# Fitting a minibinder to a YdhG-like protein

How can a small protein cover an oily patch that is surrounded by charge? This site on a bacterial YdhG-like domain-containing protein places tryptophan, isoleucine and valine among lysines, arginines and glutamates, so a binder meets both groups that avoid water and groups that are costly to remove from it.

Target sequence: MTTADQPADWRHEILARMREIILSADPEVVEEVKWRKPSNPAGVPTWTCEGIVCTGETYRDKVKLTFAHGAALDDPEGLFNASLEGKTRRAIDLREGDRPDPLALTALVRAAIARNRAKAAG

Starting binder, 64 residues: HFSEEQMRAMYDALTDKDKAHLAANPDGYRIFYEMVRGRRLTLEQLVTEFVLFAEYYLENPKDQ

The two are predicted to dock like this:
């Protein structure tokens, strides 16, 4: 038996790891798949908690986590590295070998959730 | 259909690129309406959903 015949999709592995971290940030986080279309029947994994928190999209050469309101979040570890010109969105582009600090990602997710809860309360 | 306030907020939140994608897809607002009808969304939540819809649904996958 050899693993040489088993294809590896590092994008799927990164997304699975990010999913685990995102889901663990708060028990009320829900995953759903949105925006399915014929050219992308798999859709886009989306995590919500009283509103959209972030999405995880797979590209040919990267996985992109987009935080819908990332511009309003404190990012002390500098995880955001994409969509930096966005009005509200910020993103984390993850390429093969990237392993963002789980504690830093958890903190970003929790900050996004806190923002959503504050907006819902208002 | 969406109110005038909703339409303005949704359109104004788009980037120029996403506005071009919307212009190229004449059914875009109708499709989005059907995706969100029956959901209780605040204006901010609706706008957030629309911006991502324009990016993820209306954009050609090769452009992502």
């Amino acid at each position: 038996m050899t693993t040489a015949d088993q294809p590896a999709d590092w994008r799927h592995e990164i997304l699975a790891r990010m999913r685990e971290i995102i889901l663990s940030a708060d028990p009320e986080v829900v995953e759903e798949v949105k925006w399915r279309k014929p050219s992308n029947p798999a859709g886009v994994p989306t995590w919500t908690c009283e509103g959209i928190v972030c999405t995880g999209e797979t590209y040919r050469d990267k996985v992109k986590l987009t935080f819908a309101h990332g511009a309003a979040l404190d990012d002390p570890e500098g995880l955001f590295n994409a969509s930096l010109e966005g009005k509200t969105r910020r993103a984390i582009d993850l390429r093969e070998g990237d392993r963002p600090d789980p504690l830093a990602l958890t903190a970003l997710v929790r900050a996004a959730i806190a923002r959503n809860r504050a907006k819902a309360a208002g | 259909h969406f109110s005038e306030e909703q339409m303005r907020a949704m359109y104004d939140a788009l980037t120029d690129k996403d506005k071009a994608h919307l212009a190229a897809n004449p059914d875009g607002y109708r499709i989005f309406y059907e995706m969100v009808r029956g959901r209780r969304l605040t204006l901010e939540q609706l706008v957030t959903e629309f911006v991502l819809f324009a990016e993820y649904y209306l954009e050609n996958p090769k452009d992502q």

All structures and binding changes here are computed predictions, not measurements. Each mutant is compared with the parent sequence, the best design up to that point. Mutations are always in the binder, whose fourth helix supplies most of the contacts.

## The fourth helix and its target partners

Binder Glu49 forms a salt bridge with target Lys34 and rests on Ile52, while binder Leu52 lies against target Trp35 and Ile52. Do Glu49 to Val and Leu52 to Met leave binding intact?

Prediction: No, they impair it severely, and the parent sequence stays. The mutant cannot be placed reliably on the target. Losing the salt bridge is a plausible cause, but this pair alone cannot separate the two mutations.

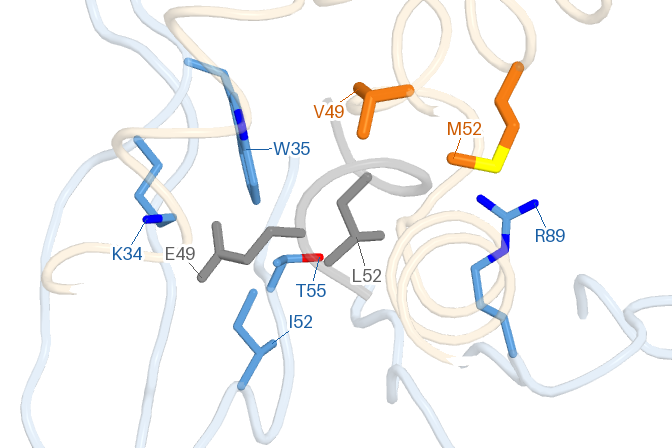
Glu49 to Val and Leu52 to Met, overlaid on the parent's pose near target Lys34, Trp35 and Ile52, with old side chains gray, new ones orange and target residues blue. Only one of the repeated predictions is pictured each time, with dashes for its possible hydrogen bonds; the discussion ignores those that don't recur across predictions.

Binder Thr15, in a loop, only grazes target Arg89. How would you rate Thr15 to Asp together with Leu52 to Met, the same change beside target Trp35 and Ile52?

Prediction: Highly beneficial, most likely, and both mutations enter the parent sequence. Asp15 forms a salt bridge with target Arg89, and Met52 keeps leucine's partners while reaching target Ala68 and Arg89. Charge pairing and a longer, more flexible side chain may both contribute.

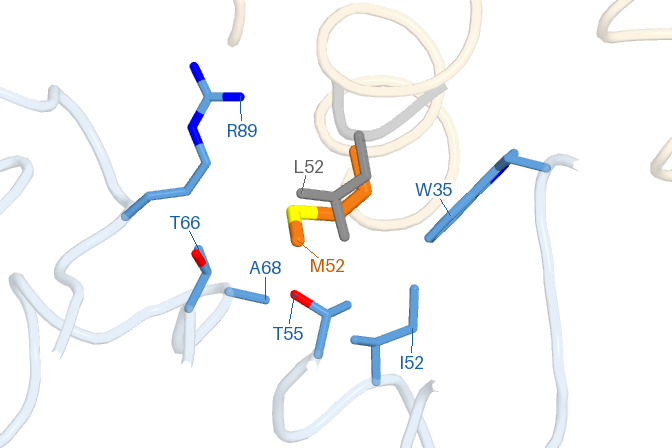
Leu52 to Met among target Trp35, Ile52, Ala68 and Arg89.

Binder Thr48 touches target Ile52 and hydrogen-bonds to His69, one helical turn from where binder Met52 covers the oily patch. Would Thr48 to Ser with Met52 to His compromise the binder's hold?

Prediction: Yes, probably severely, so neither is kept. No dependable bound structure emerges. Serine lacks threonine's methyl group and histidine is more polar than methionine, so either could spoil the nonpolar packing.

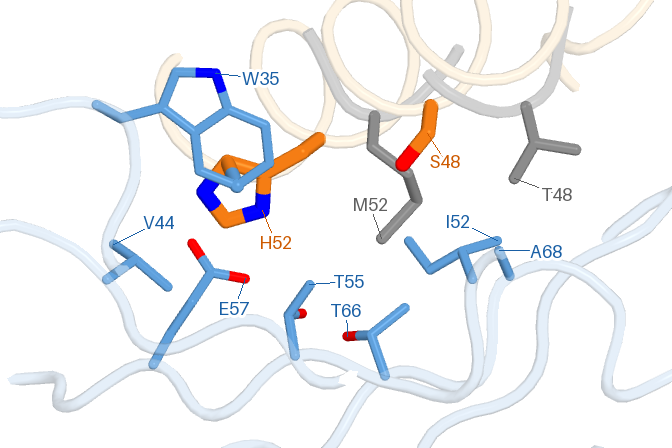
Thr48 to Ser and Met52 to His near target Trp35, Ile52 and Ala68.

Binder Glu49 still pairs with target Lys34 and leans on Ile52. Does Glu49 to Leu, by itself, leave binding intact?

Prediction: No, it impairs binding greatly and is dropped. The binder's placement again becomes uncertain. Leucine offers carbon for packing but no charge for the lysine, which suggests that packing alone is insufficient here.

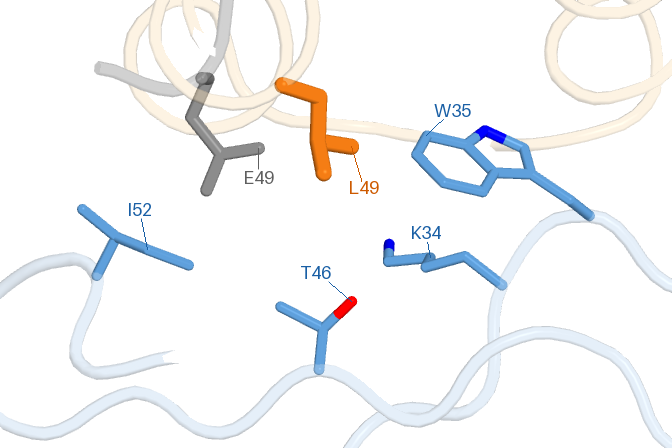
Glu49 to Leu beside target Lys34, Trp35 and Ile52.

Binder Glu44, early in the fourth helix, hydrogen-bonds to target His69, forms a salt bridge with Arg115 and touches Lys119. How would you rate Glu44 to Asp?

Prediction: Beneficial, most likely, and it is carried forward. Asp44 retains target Arg115 and Lys119 but gives up the His69 bond. Elsewhere, binder Asp15 and Val51 gain hydrogen bonds to target Lys87 and Arg89, respectively. The shorter acid may let the binder settle differently, at least in this sequence.

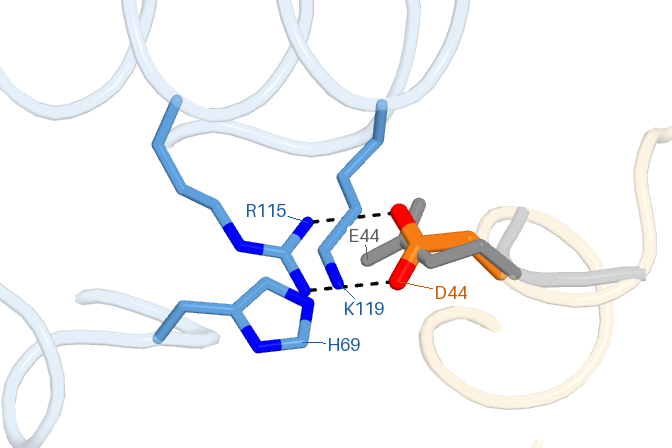
Glu44 to Asp beside target His69, Arg115 and Lys119.

## Charged residues around the rim

Binder Lys19, in the second helix, sits near the like charge of target Lys87, and binder Asp63 has no lasting target partner. Would Lys19 to Arg with Asp63 to Arg compromise the hold?

Prediction: Unlikely; the hold probably stays the same, as does the parent sequence. Arg63 pairs with target Glu57 and lies against Tyr59, while Arg19 still faces a positive charge. Contacts from a presumably mobile tail may be worth little.

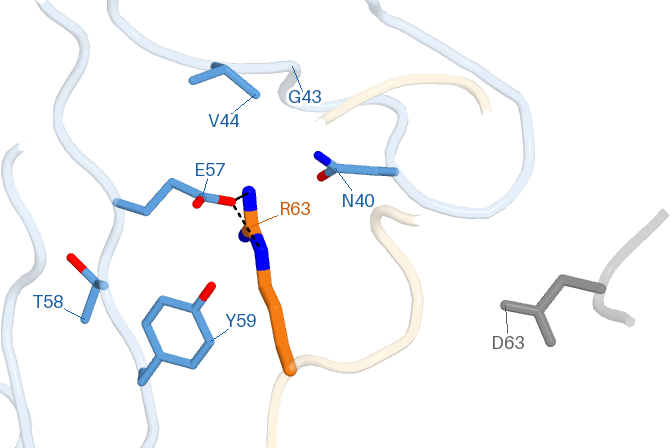
Asp63 to Arg near target Glu57 and Tyr59, with the old binder overlaid on the new pose.

Binder Asp15 touches target Gly86, bonds to the Lys87 backbone and pairs with Arg89. Does Asp15 to Trp leave binding intact?

Prediction: No, it impairs binding, so Asp15 stays. Tryptophan spreads over target Ser83, Glu85, Gly86 and Arg89 but makes neither polar bond, and binder Val51 and Met52 lose touch with that arginine. The bulky ring may disturb how the arginine meets the fourth helix.

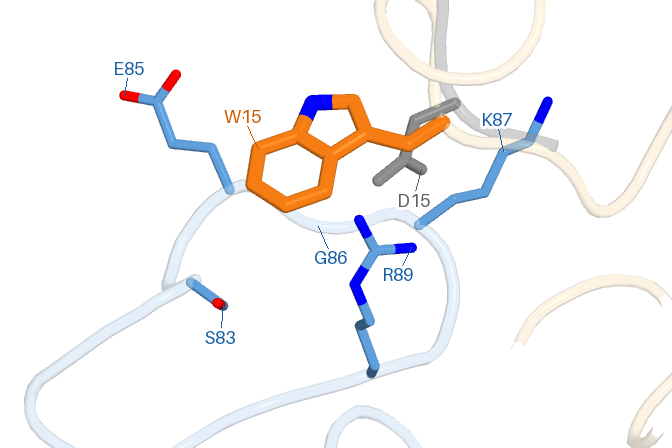
Asp15 to Trp against target Ser83, Glu85, Gly86, Lys87 and Arg89.

Return to binder Glu49, the partner of target Lys34 and Ile52. How would you rate Glu49 to Ser?

Prediction: Harmful, most likely, and it is not kept. Serine loses the salt bridge and only brushes target Trp35 and Ile52. The damage is smaller than with leucine, perhaps because a small polar group is easier to accommodate beside lysine.

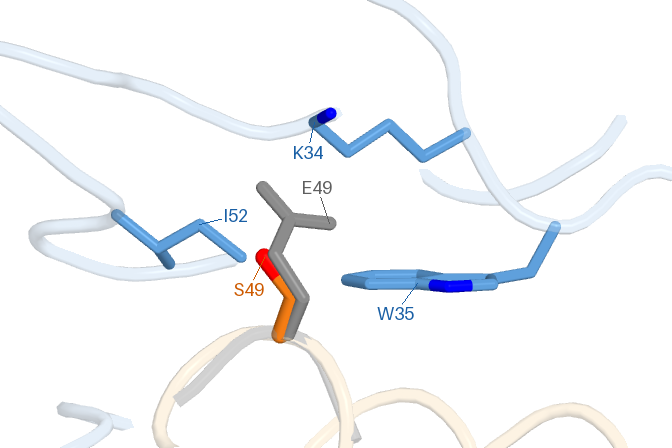
Glu49 to Ser near target Lys34, Trp35 and Ile52.

Binder Asp12, in the first helix, hydrogen-bonds through its backbone to target Lys87. Would Asp12 to Asn compromise the hold?

Prediction: Unlikely; it is probably unchanged, and the parent sequence stands. Asn12 makes the same bond, as expected of a contact that does not use the side chain.

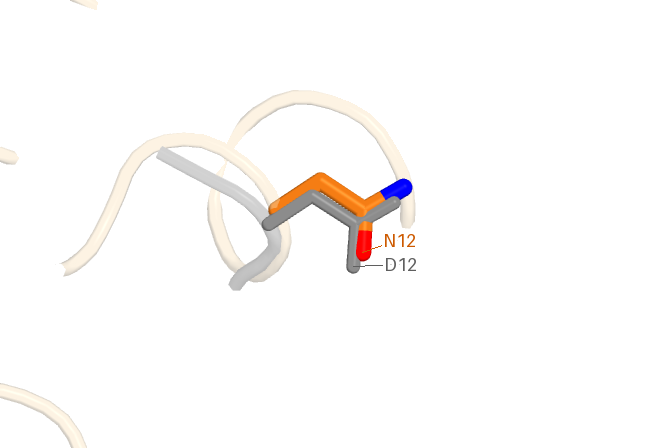
Asp12 to Asn, with no target residue close enough to draw.

## The helix end, the tail and the target's loops

Binder Glu59, just past the fourth helix, has no persistent target contact in the parent sequence. Does Glu59 to Gly leave binding intact?

Prediction: Yes, and it improves it, so Gly59 joins the parent sequence. Its backbone hydrogen-bonds to target Lys37, and binder Pro61 settles against target Tyr59. Glycine permits backbone angles that other residues resist, which may help the tail turn toward the target.

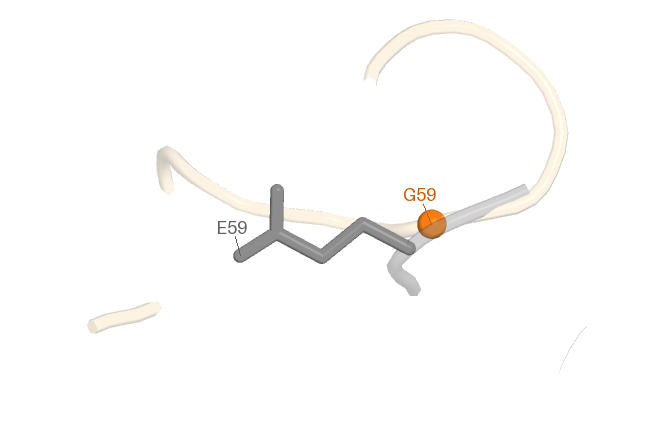
Glu59 to Gly, with no target residue near enough to show.

Binder Glu55 pairs with target Arg89. Binder Tyr56 lies against target Trp35, Val44, Thr55 and Glu57, and hydrogen-bonds to Thr55 and Thr66. How would you rate Glu55 to His with Tyr56 to Phe?

Prediction: Neutral, most likely, and neither is adopted. His55 hydrogen-bonds to the same arginine, and Phe56 preserves the ring's packing without the hydroxyl bonds. The ring seems to matter more than its hydroxyl.

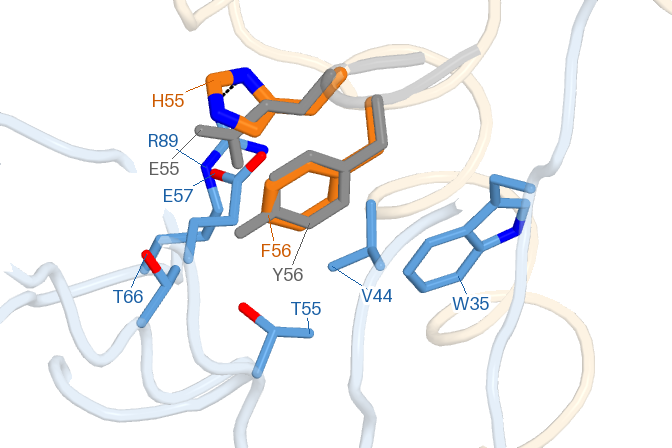
Glu55 to His and Tyr56 to Phe near target Trp35, Val44, Thr66 and Arg89.

Binder Lys62, in the tail, skims target Asn40, Glu57, Thr58 and Tyr59. Would Lys62 to Asn compromise the hold?

Prediction: Unlikely; the hold probably stays level, and Lys62 remains. Asparagine keeps only a faint contact with target Tyr59, suggesting that there is little to lose here.

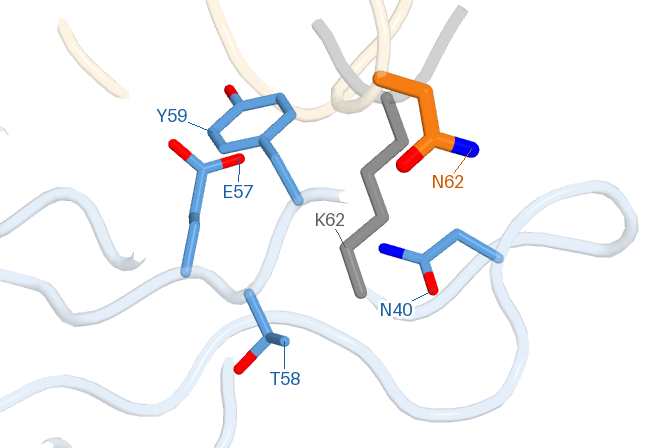
Lys62 to Asn near target Asn40, Glu57, Thr58 and Tyr59.

Binder Asp18, in the second helix, forms a salt bridge with target Arg89, and binder Phe53 rests on target Trp35. Do Asp18 to Pro and Phe53 to Leu leave binding intact?

Prediction: No, they impair it badly and are discarded. Pro18 has no stable target contact, though Leu53 still meets the tryptophan. The lost charge pair, proline's constraint on the helix or the missing aromatic ring could each be responsible.

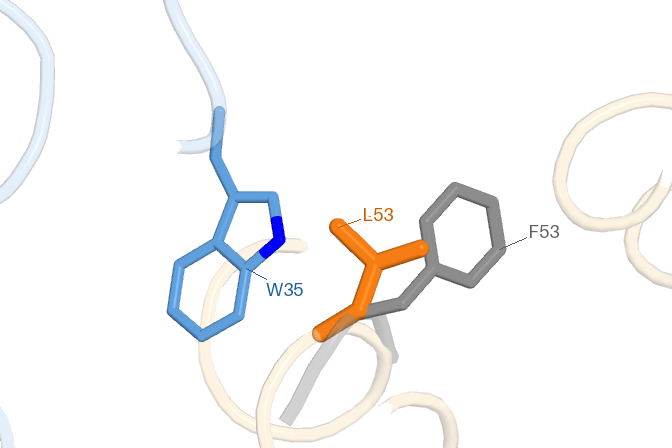
Phe53 to Leu against target Trp35.

Binder Asp15 engages target Gly86, Lys87 and Arg89, while binder Asn60, in the tail, hydrogen-bonds to target Lys37. How would you rate Asp15 to Thr with Asn60 to Tyr?

Prediction: Neutral, most likely, leaving the parent sequence as it is. Thr15 loses the salt bridge, while Tyr60 lies along target Lys37, Ser39 and Asn40. A gain may offset a loss, or Asp15 may matter less than its contacts suggest.

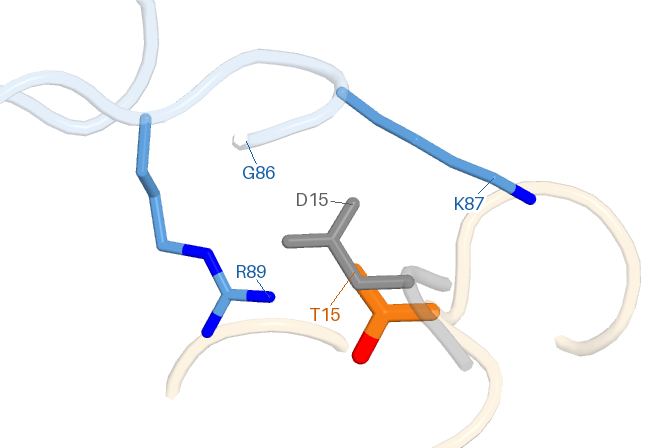
Asp15 to Thr beside target Gly86, Lys87 and Arg89.

Binder Phe53 and Tyr57 both press against target Trp35, and the tyrosine also contacts target Lys37. Would Phe53 to Leu with Tyr57 to Ala compromise the hold?

Prediction: Yes, probably by a wide margin, so both rings stay. The smaller side chains scarcely reach those partners, and the backbone bond from position 57 to the lysine disappears. Uncovering the tryptophan is a likely cause, though neither mutation is tested alone.

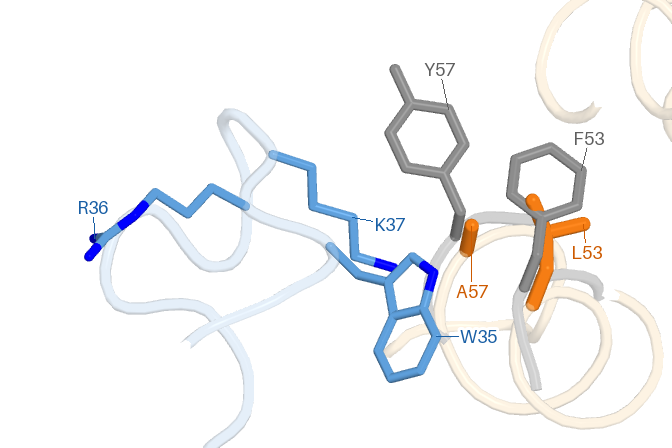
Phe53 to Leu and Tyr57 to Ala beside target Trp35, Arg36 and Lys37.

## Beside the target's arginines

Binder Glu55 both touches target Arg89 and pairs with its charge. Does Glu55 to Lys leave binding intact?

Prediction: Yes, essentially untouched, and the parent sequence is retained. Lys55 lies against the arginine without a salt bridge. That bridge may be dispensable because binder Asp15 and Asp18 already supply negative partners.

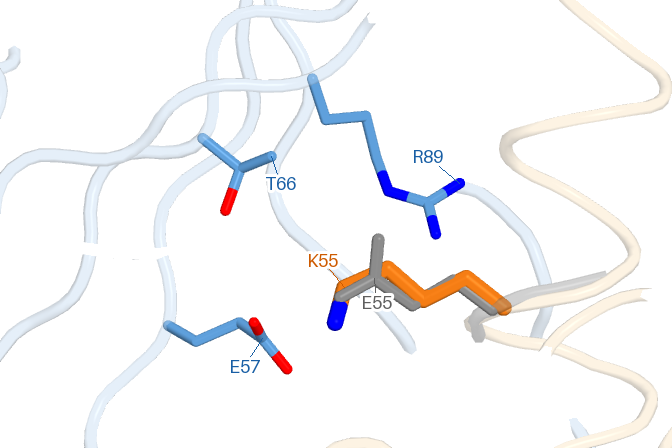
Glu55 to Lys near target Glu57, Thr66 and Arg89.

Binder Asp44 contacts target Arg115 and Lys119, and the hydroxyl of binder Tyr56 bonds to target Thr55 and Thr66. How would you rate Asp44 to Glu with Tyr56 to Phe?

Prediction: Neutral, most likely, and neither is carried forward. Glu44 keeps both partners and regains target His69, while Phe56 stays packed but loses its hydrogen bonds. The contacts do not explain why aspartate's earlier advantage fails to show here.

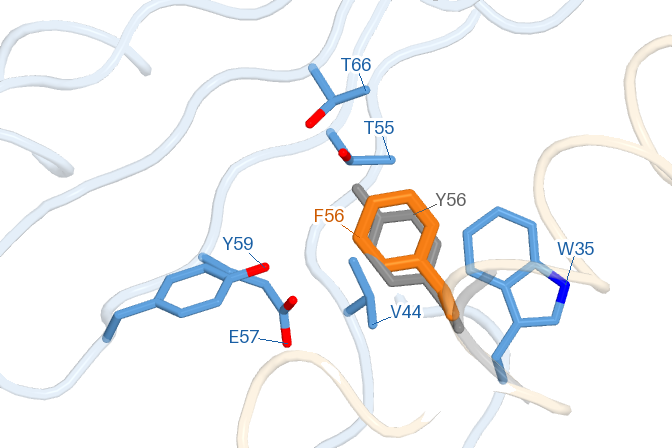
Tyr56 to Phe among target Trp35, Val44, Thr55 and Thr66.

Binder Leu14, in the loop after the first helix, bonds through its backbone to target Lys87. Would Leu14 to Tyr compromise the hold?

Prediction: Yes, most likely severely, and Leu14 stays. The backbone bond survives, but binder Asp15 no longer nestles against target Gly86 and Lys87. The larger ring may distort the binder's loop, although these contact changes hardly explain so large a loss.

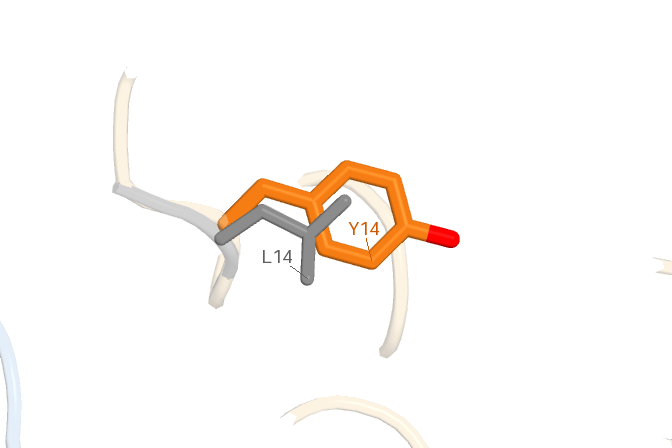
Leu14 to Tyr, with no target residue close enough to draw.

## What this target wants from a binder

The best design of the series carries Thr15 to Asp, Glu44 to Asp, Leu52 to Met and Glu59 to Gly. Its interface is modelled with confidence, and its predicted binding is far better than that of the starting binder.

Final sequence: HFSEEQMRAMYDALDDKDKAHLAANPDGYRIFYEMVRGRRLTLDQLVTEFVMFAEYYLGNPKDQ

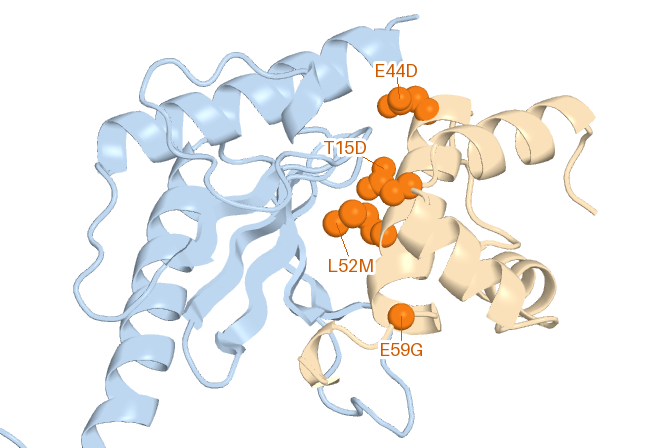
The whole final complex, with the target pale blue, the binder pale orange and side chains that differ from the start as orange spheres.

The predictions favor a helix that covers target Trp35 and Ile52, using threonine at binder position 48, methionine at 52 and aromatic rings at 53, 56 and 57, although that evidence comes from paired mutations. Position 56 appears to accept either tyrosine or phenylalanine.

Around this center, they favor acids facing the target's positive charges. Binder Glu49 opposite target Lys34 has the clearest support. Aspartate at binder position 44 suits target Arg115, though its edge over glutamate may depend on context, and aspartates at 15 and 18 suit target Arg89. Glycine is preferred at binder position 59, while 12, 19, 55, 62 and 63 tolerate the changes tried.

The predictions argue against removing the acid at binder position 49, placing large rings at 14 or 15, or shrinking the rings at 53 and 57 together. Histidine at 52 and proline at 18 are also suspect, though each appears only alongside another mutation.